The target is a GYD domain-containing protein from Trebonia sp., possibly a single domain of it. Its binding site is a largely helical surface of nonpolar side chains, with several charged residues and a short stretch of loop.

Target sequence: MSTYLYHLVQTPATLAKLIAAPEDRRQTIEPIYKAVGGSVLGFWYGVGGTDVYVLGDLPDDVVATALATRVTSSGAFSSVTTTKLLTVADMLTALGGSAATAAYRAPGEPA

Starting binder, a 79-residue minibinder: NSSSSERAEIEEARRKLARAERRVERLRRRWQRRRREAERDGSEELRRELARDLAELIDALFEYQSLKSELKRLERASQ

Co-folded model of the target and the binder:
């Protein structure tokens, strides 16, 4: 299980369709995440309405990529960017490893 | 008779949605089962099958949501 941020840029055609028939896109996507073992943590629009940001948990990189490529192939977005995020706990683990190696000096190294 | 035609259209949309829902559930169960097997076995053939199953499941999920949205529009228009 990992956390991914999608940034999607809506096309003018997609915006025109949403103006004609507004819908709650978060309610549409939440069941899809759930069915593949994930969950939506947040769903936002950028001010101006063309950018969409979806933060969620997905099982692995393959599932996250399969979802992103399916969405990209729909033609509804001119750009789909996927960012895999570290938790604070992950970052502290990585920093703890670095601190342990920095505190350890190989025998014979000058002070 | 437009009222009879509207009911027939809604009934057809409900049948399509029910078929899509059953397809999603079948594909979800197959994907989950094969995913557990791939974690144990790790064969290249099983990994390729798993990738195909996932793609098919994701397509089915989007189709299901599209049909659900269409049915909602038809039901509102008939009120």
């Amino acid at each position: 299980m990992s956390t991914y941020l999608y940034h999607l840029v809506q096309t003018p055609a997609t915006l025109a369709k949403l103006i004609a028939a507004p819908e709650d896109r978060r309610q549409t996507i939440e069941p899809i995440y759930k069915a593949v073992g994930g969950s939506v943590l947040g769903f936002w629009y950028g001010v101006g309405g063309t950018d969409v940001y979806v933060l969620g948990d997905l099982p692995d990189d393959v599932v996250a990529t399969a979802l992103a490529t399916r969405v990209t192939s729909s033609g509804a977005f001119s750009s789909v960017t996927t960012t895999k995020l570290l938790t604070v706990a992950d970052m502290l683990t990585a920093l703890g490893g670095s601190a342990a190696t920095a505190a350890y000096r190989a025998p014979g190294e000058p002070a | 008779n437009s009222s009879s035609s509207e009911r027939a259209e809604i009934e057809e949309a409900r049948r399509k949605l029910a078929r899509a829902e059953r397809r999603v559930e079948r594909l979800r169960r197959r994907w989950q089962r094969r995913r557990r097997e791939a974690e144990r076995d790790g064969s290249e053939e099983l990994r390729r099958e798993l990738a195909r199953d996932l793609a098919e499941l994701i397509d089915a999920l989007f189709e299901y949501q599209s049909l659900k949205s269409e049915l909602k529009r038809l039901e509102r228009a008939s009120q």

The site includes target Ile32, Ala35 and Val36 on one helical segment, Val62, Val63, Ala66, Leu67, Arg70 and Val71 on another, and the loop from Ala21 to Glu23. The binder meets the target with two helices. Each design mutates the parent sequence, meaning the best binder so far. Nothing here has been tested at the bench: the structures and the effects on binding all come from computation.

## Design 1: Arg35→Trp/Leu61→Met/Phe62→Val

On the binder's first helix, Arg35 rests against target Pro59 and forms a salt bridge with Asp60. On the second, Leu61 touches target Ile32 and Ala35, while Phe62 reaches target Ile29, Ile32, Leu67, Arg70 and Val71.

The result is a large predicted loss. The binder can no longer be placed reliably on the target, so the new contacts are unknown and no single mutation can be blamed.

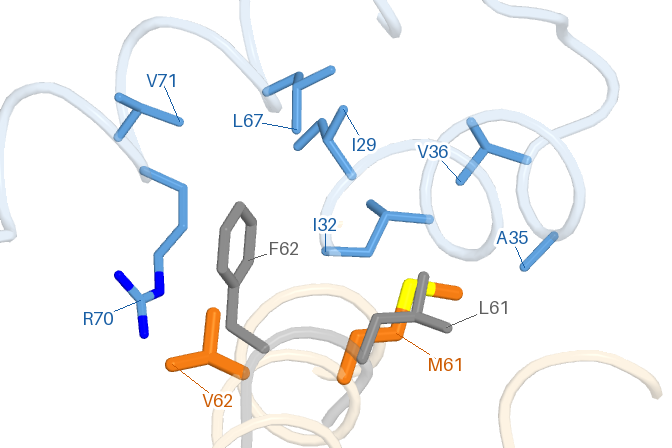
Phe62→Val and Leu61→Met overlaid on the parent's pose near target Ile32, Ala35, Leu67 and Arg70, with old side chains gray, new ones orange and target residues blue. Throughout, dashed lines are the polar contacts of just the one model drawn; the discussion ignores those that don't recur across predictions.

## Design 2: Phe62→Val

This time only binder Phe62 changes. Its ring spans both helical segments of the site.

The modelled interface deteriorates sharply. Valine keeps contact with target Arg70 but loses Ile29, Ile32, Leu67 and Val71. It is probably too short to fill this nonpolar space, so being hydrophobic is not enough.

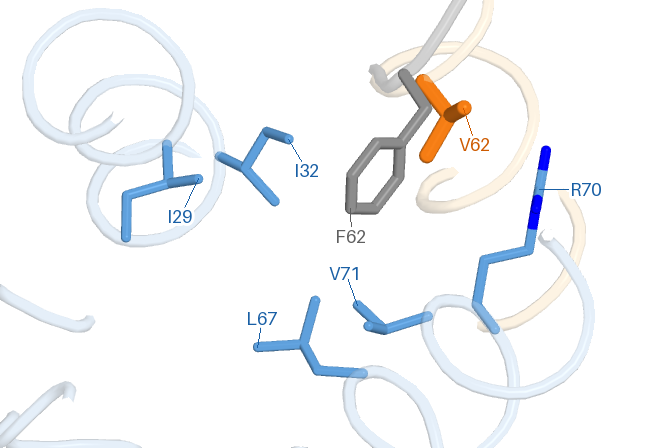
Phe62→Val among target Ile29, Ile32, Leu67, Arg70 and Val71.

## Design 3: Gln65→Glu

Binder Gln65, on the second helix, lies against target Thr28, Pro31 and Ile32. Glutamate has nearly the same shape but a negative charge.

Predicted binding is essentially unchanged, and the parent sequence stays. Glu65 still meets target Pro31 and Ile32, though not Thr28. The contact may rely mostly on the methylene groups that both side chains share.

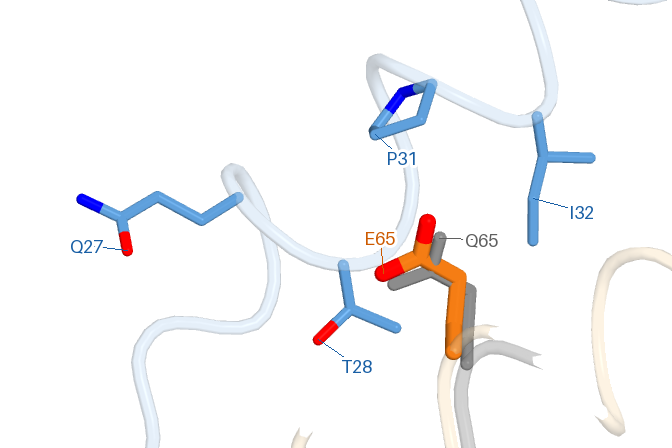
Gln65→Glu beside target Gln27, Thr28, Pro31 and Ile32.

## Design 4: Arg28→Lys/Arg35→Tyr/Gln65→Leu

Binder Arg28, on the first helix, touches target Ala35. Binder Arg35 pairs with target Asp60, and binder Gln65 covers target Thr28, Pro31 and Ile32.

Together the mutations are predicted to destabilize the complex greatly. Lys28 retains target Ala35, and Tyr35 stays against target Pro59 while replacing the salt bridge with a hydrogen bond. Leu65 loses target Pro31, and binder Leu54 trades target Val62 for Val36. The missing charge pair may matter, but its effect cannot be separated from the rest.

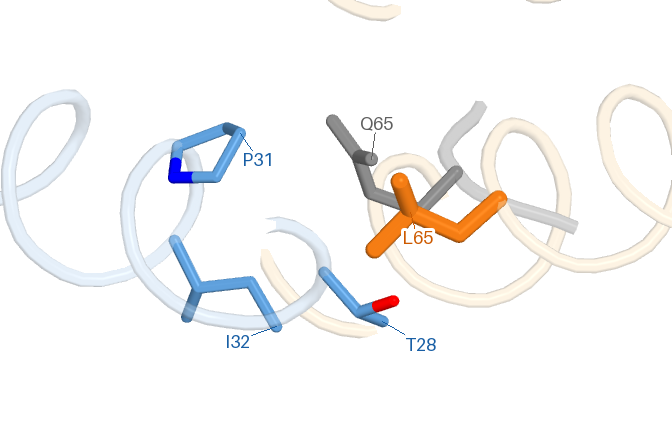
Gln65→Leu beside target Thr28, Pro31 and Ile32.

## Design 5: Phe62→Tyr

This mutation adds a hydroxyl to the binder ring that sits among target Ile29, Ile32, Leu67, Arg70 and Val71.

Predicted binding is reduced, though less than with valine. Tyr62 holds on to target Ile32 and Arg70 only. A polar hydroxyl is costly to bury without a partner, which may keep the ring from settling as phenylalanine does.

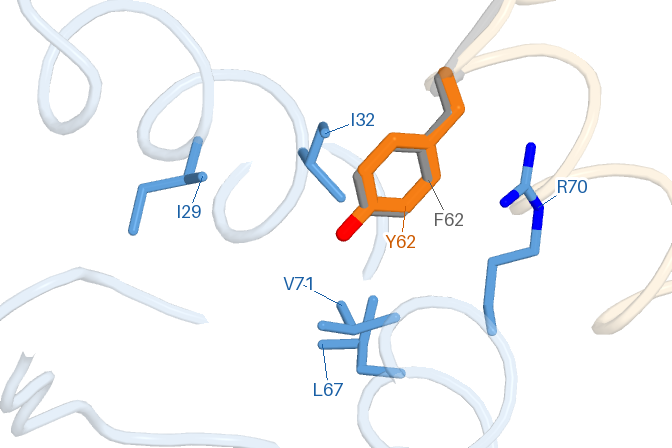
Phe62→Tyr among target Ile29, Ile32, Leu67, Arg70 and Val71.

## Design 6: Arg28→Gly/Ala51→Phe/Gln65→Glu

Binder Arg28 contacts target Ala35, while Ala51, on the binder's second helix, has no consistent partner. Binder Gln65 lies over target Thr28, Pro31 and Ile32.

A large predicted loss follows, with no dependable bound arrangement. Since Gln65→Glu alone is neutral, suspicion falls on the other two mutations. Glycine could loosen the first helix, or the bulky phenylalanine could crowd its neighbours.

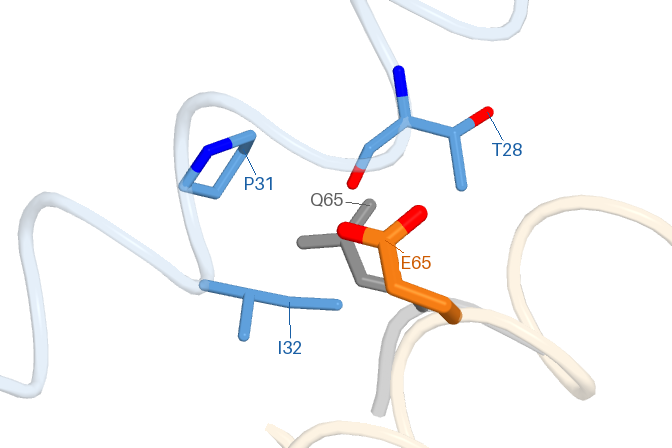
Gln65→Glu with target Thr28, Pro31 and Ile32.

## Design 7: Asp59→Ile

Asp59, on the binder's second helix, forms a salt bridge with target Arg70. Isoleucine is branched and uncharged.

Predicted binding falls steeply. Ile59 only grazes the arginine. The likely cost is the lost charge pair, which may also help position target Arg70 against binder Ile58 and Phe62.

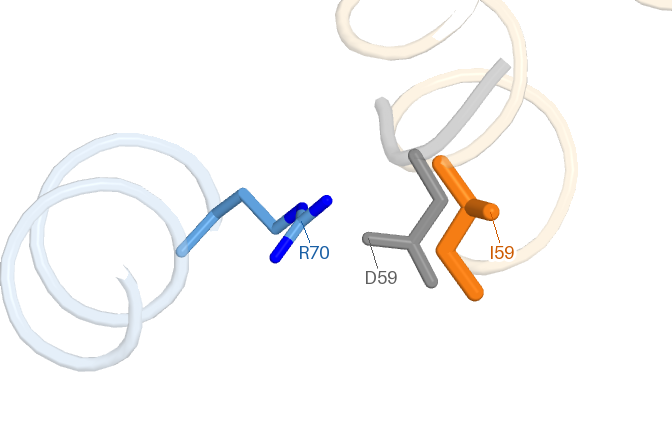
Asp59→Ile next to target Arg70.

## Design 8: Phe62→Ile

Isoleucine, one carbon larger than valine, replaces the binder ring that bridges target Ile29 and Ile32 to Leu67, Arg70 and Val71.

The mutation is predicted to destabilize the complex severely. Ile62 makes only a glancing contact with target Arg70. Elsewhere, binder Leu54 loses target Val62 and binder Gln65 loses target Ile32, suggesting that the ring helps seat the whole helix.

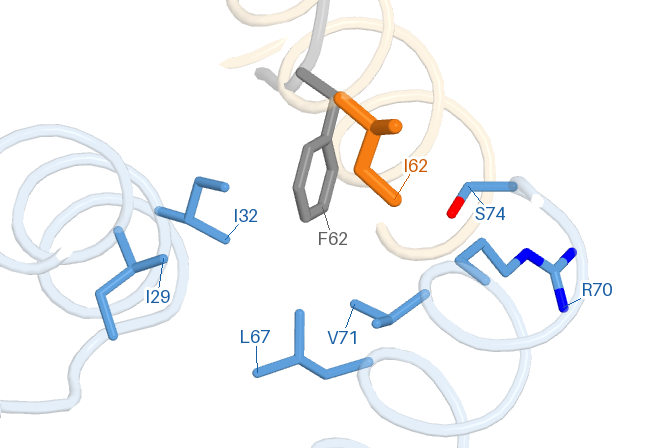
Phe62→Ile among target Ile29, Ile32, Leu67, Arg70, Val71 and Ser74.

## Design 9: Asp59→Pro

Binder Asp59, the salt-bridge partner of target Arg70, now becomes proline.

The modelled interface deteriorates, although less than with isoleucine. Pro59 rests against the arginine without pairing with its charge, and binder Gln65 loses target Thr28. The missing salt bridge plausibly underlies both results at this position. Proline usually strains a helix, but its closer contact here may soften the loss.

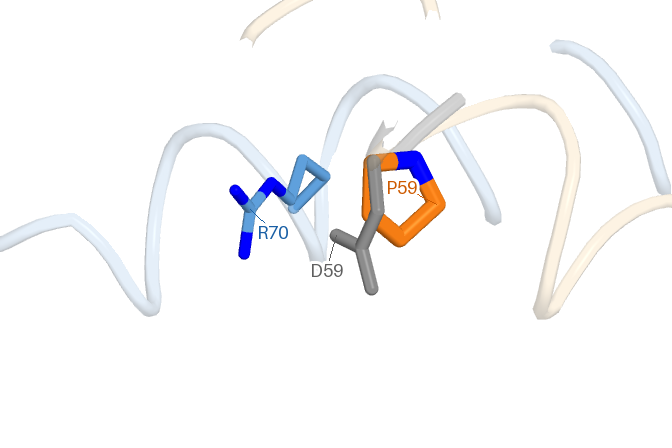
Asp59→Pro next to target Arg70.

## Design 10: Leu57→Phe

Leu57, on the binder's second helix, just brushes target Val36. Phenylalanine is larger and flatter.

The change brings a predicted gain, and this design becomes the parent sequence. Phe57 lies against both Ala35 and Val36 of the target, while binder Arg28 gives up its contact with that alanine. The ring apparently covers a nonpolar patch that leucine can hardly reach.

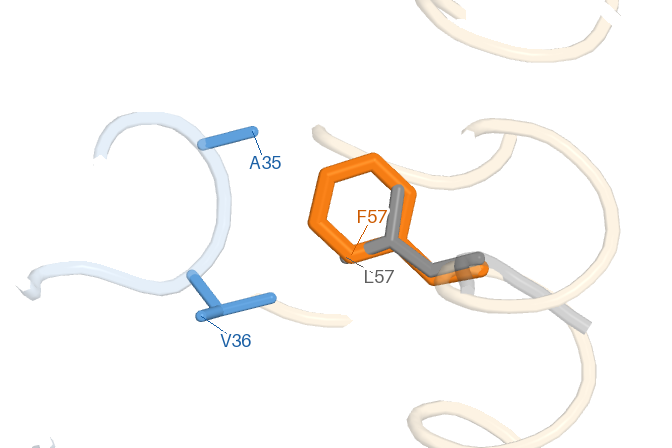
Leu57→Phe beside target Ala35 and Val36.

## Design 11: Lys72→Arg

Binder Lys72, toward the end of the second helix, has no lasting contact with the target. Arginine preserves its positive charge.

There is no appreciable change in predicted binding, and the mutation is not kept. Arg72 also finds no stable partner, as might be expected of a conservative swap outside the contact surface.

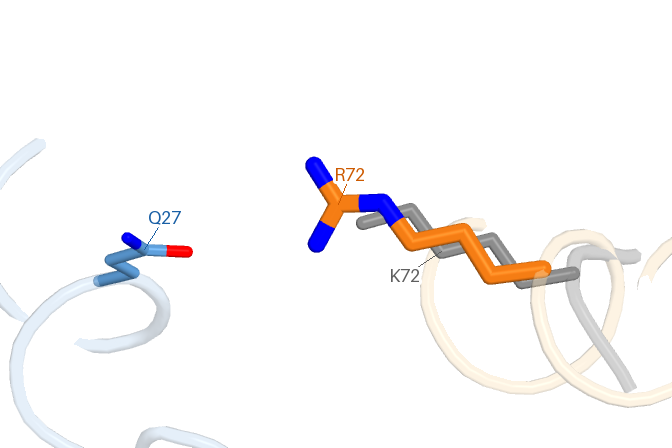
Lys72→Arg with target Gln27.

## Design 12: Ser66→Glu/Ser69→Val/Arg73→His

These binder positions occupy successive turns of the second helix. Ser69 lightly touches target Glu23, and neither Ser66 nor Arg73 has a regular target partner.

The modelled interface improves, and all three mutations join Phe57 in the parent sequence. Glu66 forms a salt bridge with target Arg25, though it also sits near the like charge of target Glu23. Val69 leans on Glu23, while His73 hydrogen-bonds to it and touches target Ala21. Binder Phe62 loses target Ile29. Extending the interface onto the loop probably accounts for the gain, but the credit belongs to the set.

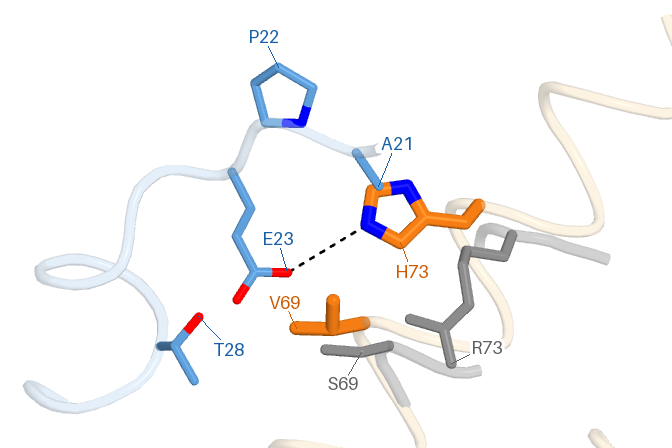
Arg73→His and Ser69→Val near target Ala21, Pro22, Glu23 and Thr28.

## Design 13: Lys72→Arg

The same swap is made in the new parent sequence, where binder Lys72 still lacks a steady partner.

Predicted binding stays about level, so lysine remains. Arg72 now forms a salt bridge with target Glu23, and binder Glu66 is no longer close to that like charge. Both changes look favorable, so the contacts do not explain the flat result.

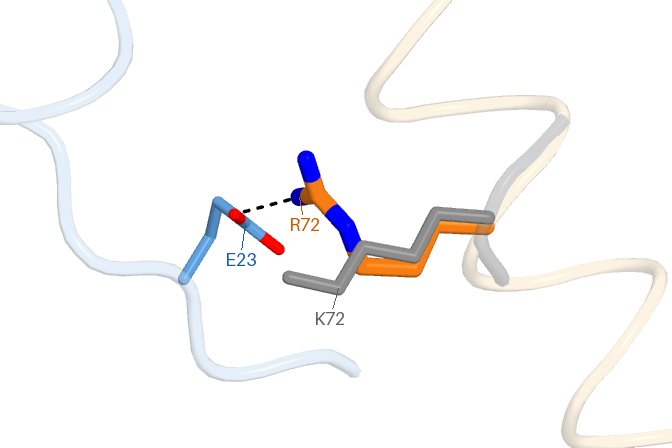
Lys72→Arg next to target Glu23.

## Design 14: Ala55→Met

Ala55, on the binder's second helix, makes no persistent target contact. Methionine offers a longer, flexible side chain.

Neither a clear gain nor a loss is predicted, and alanine stays. Met55 reaches target Ala66 and Thr69. The cost of ordering a flexible chain may cancel the benefit of the added contact.

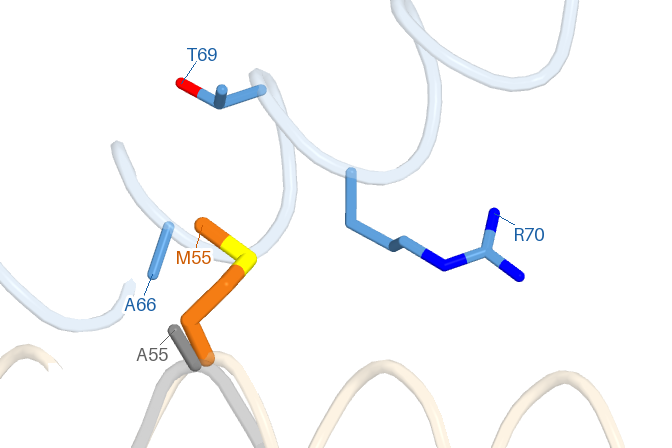
Ala55→Met near target Ala66, Thr69 and Arg70.

## Design 15: Leu54→Phe/Asp59→Gly/Leu61→Phe

On the binder's second helix, Leu54 sits against target Val62, Val63 and Ala66. Binder Asp59 pairs with target Arg70, and binder Leu61 meets target Ile32 and Ala35.

Predicted binding is greatly reduced, and no trustworthy placement emerges. Glycine removes the charge that designs 7 and 9 suggest is important, and the two rings may overfill spaces suited to leucine. Their separate effects are unresolved.

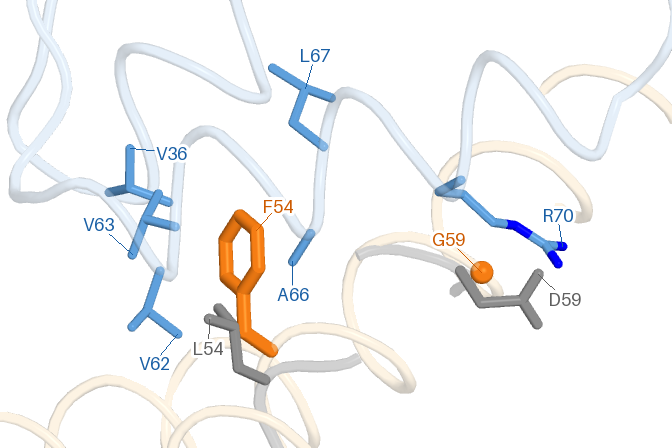
Leu54→Phe and Asp59→Gly near target Val62, Val63, Ala66 and Arg70.

## Design 16: Phe57→Ile

Binder Phe57 covers target Ala35 and Val36. Isoleucine keeps the position nonpolar but branches close to the backbone.

The predicted loss is large. Ile57 has no sustained target contact, and binder His73 loses its hydrogen bond to target Glu23. Reach seems to be what counts here: isoleucine falls short, leucine skims the patch and phenylalanine covers it.

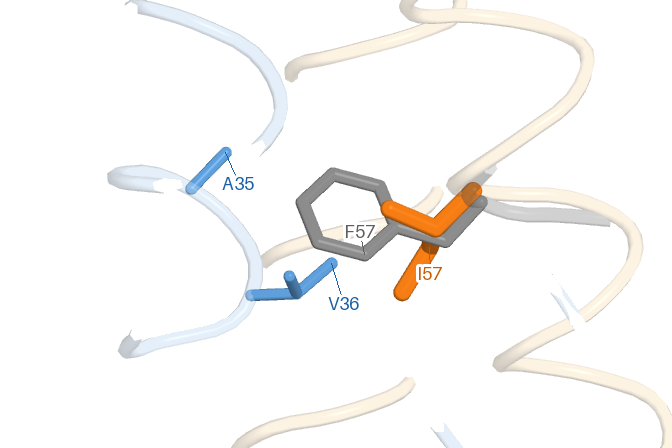
Phe57→Ile beside target Ala35 and Val36.

## Design 17: Ile58→Glu/Leu61→Phe/Val69→Leu

Along the second helix, binder Ile58 nestles against target Ala66, Leu67 and Arg70. Binder Leu61 touches target Ile32 and Ala35, and binder Val69 rests on target Glu23.

The combination is predicted to destabilize the complex heavily, leaving the binder's position uncertain. Burying a charge at position 58 is a plausible cause. Leu61→Phe also occurs in design 15, but none of these mutations is tested alone.

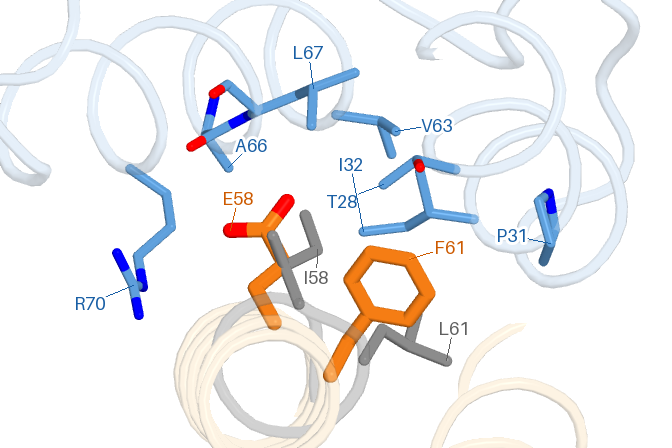
Ile58→Glu and Leu61→Phe near target Ile32, Ala66, Leu67 and Arg70.

## What the target wants from a binder

The best overall is design 12, which carries Leu57→Phe/Ser66→Glu/Ser69→Val/Arg73→His. Its predicted binding is improved over the start, and its interface is modelled with confidence.

Final binder sequence: NSSSSERAEIEEARRKLARAERRVERLRRRWQRRRREAERDGSEELRRELARDLAEFIDALFEYQELKVELKHLERASQ

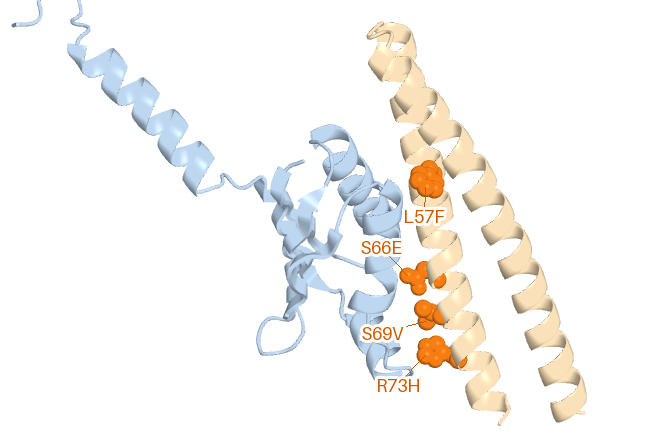
The final complex, with the target pale blue, the binder pale orange and side chains that differ from the start as orange spheres.

The predictions favor an interface carried by the binder's second helix, with phenylalanine at positions 57 and 62. Phe57 covers target Ala35 and Val36, and Phe62 fits among target Ile32, Leu67, Arg70 and Val71. They also favor aspartate at binder position 59, opposite target Arg70. Binder Trp31, Leu54, Ile58 and Leu61 complete the nonpolar face, although their individual contributions are untested.

Near the target loop, binder Glu66, Val69 and His73 are favored as a group, supplying an acid for target Arg25 and both packing and a hydrogen bond for target Glu23. The binder tolerates Met55, Glu65 or Arg72 without predicted benefit.

The predictions argue against branched aliphatic side chains at binder positions 57 and 62, a hydroxyl on the ring at 62, and removal of the negative charge at 59. More tentatively, since the evidence comes from combined mutations, they discourage a charge at 58, bulkier residues at 51, 54 or 61, glycine in the helices and replacement of binder Arg35.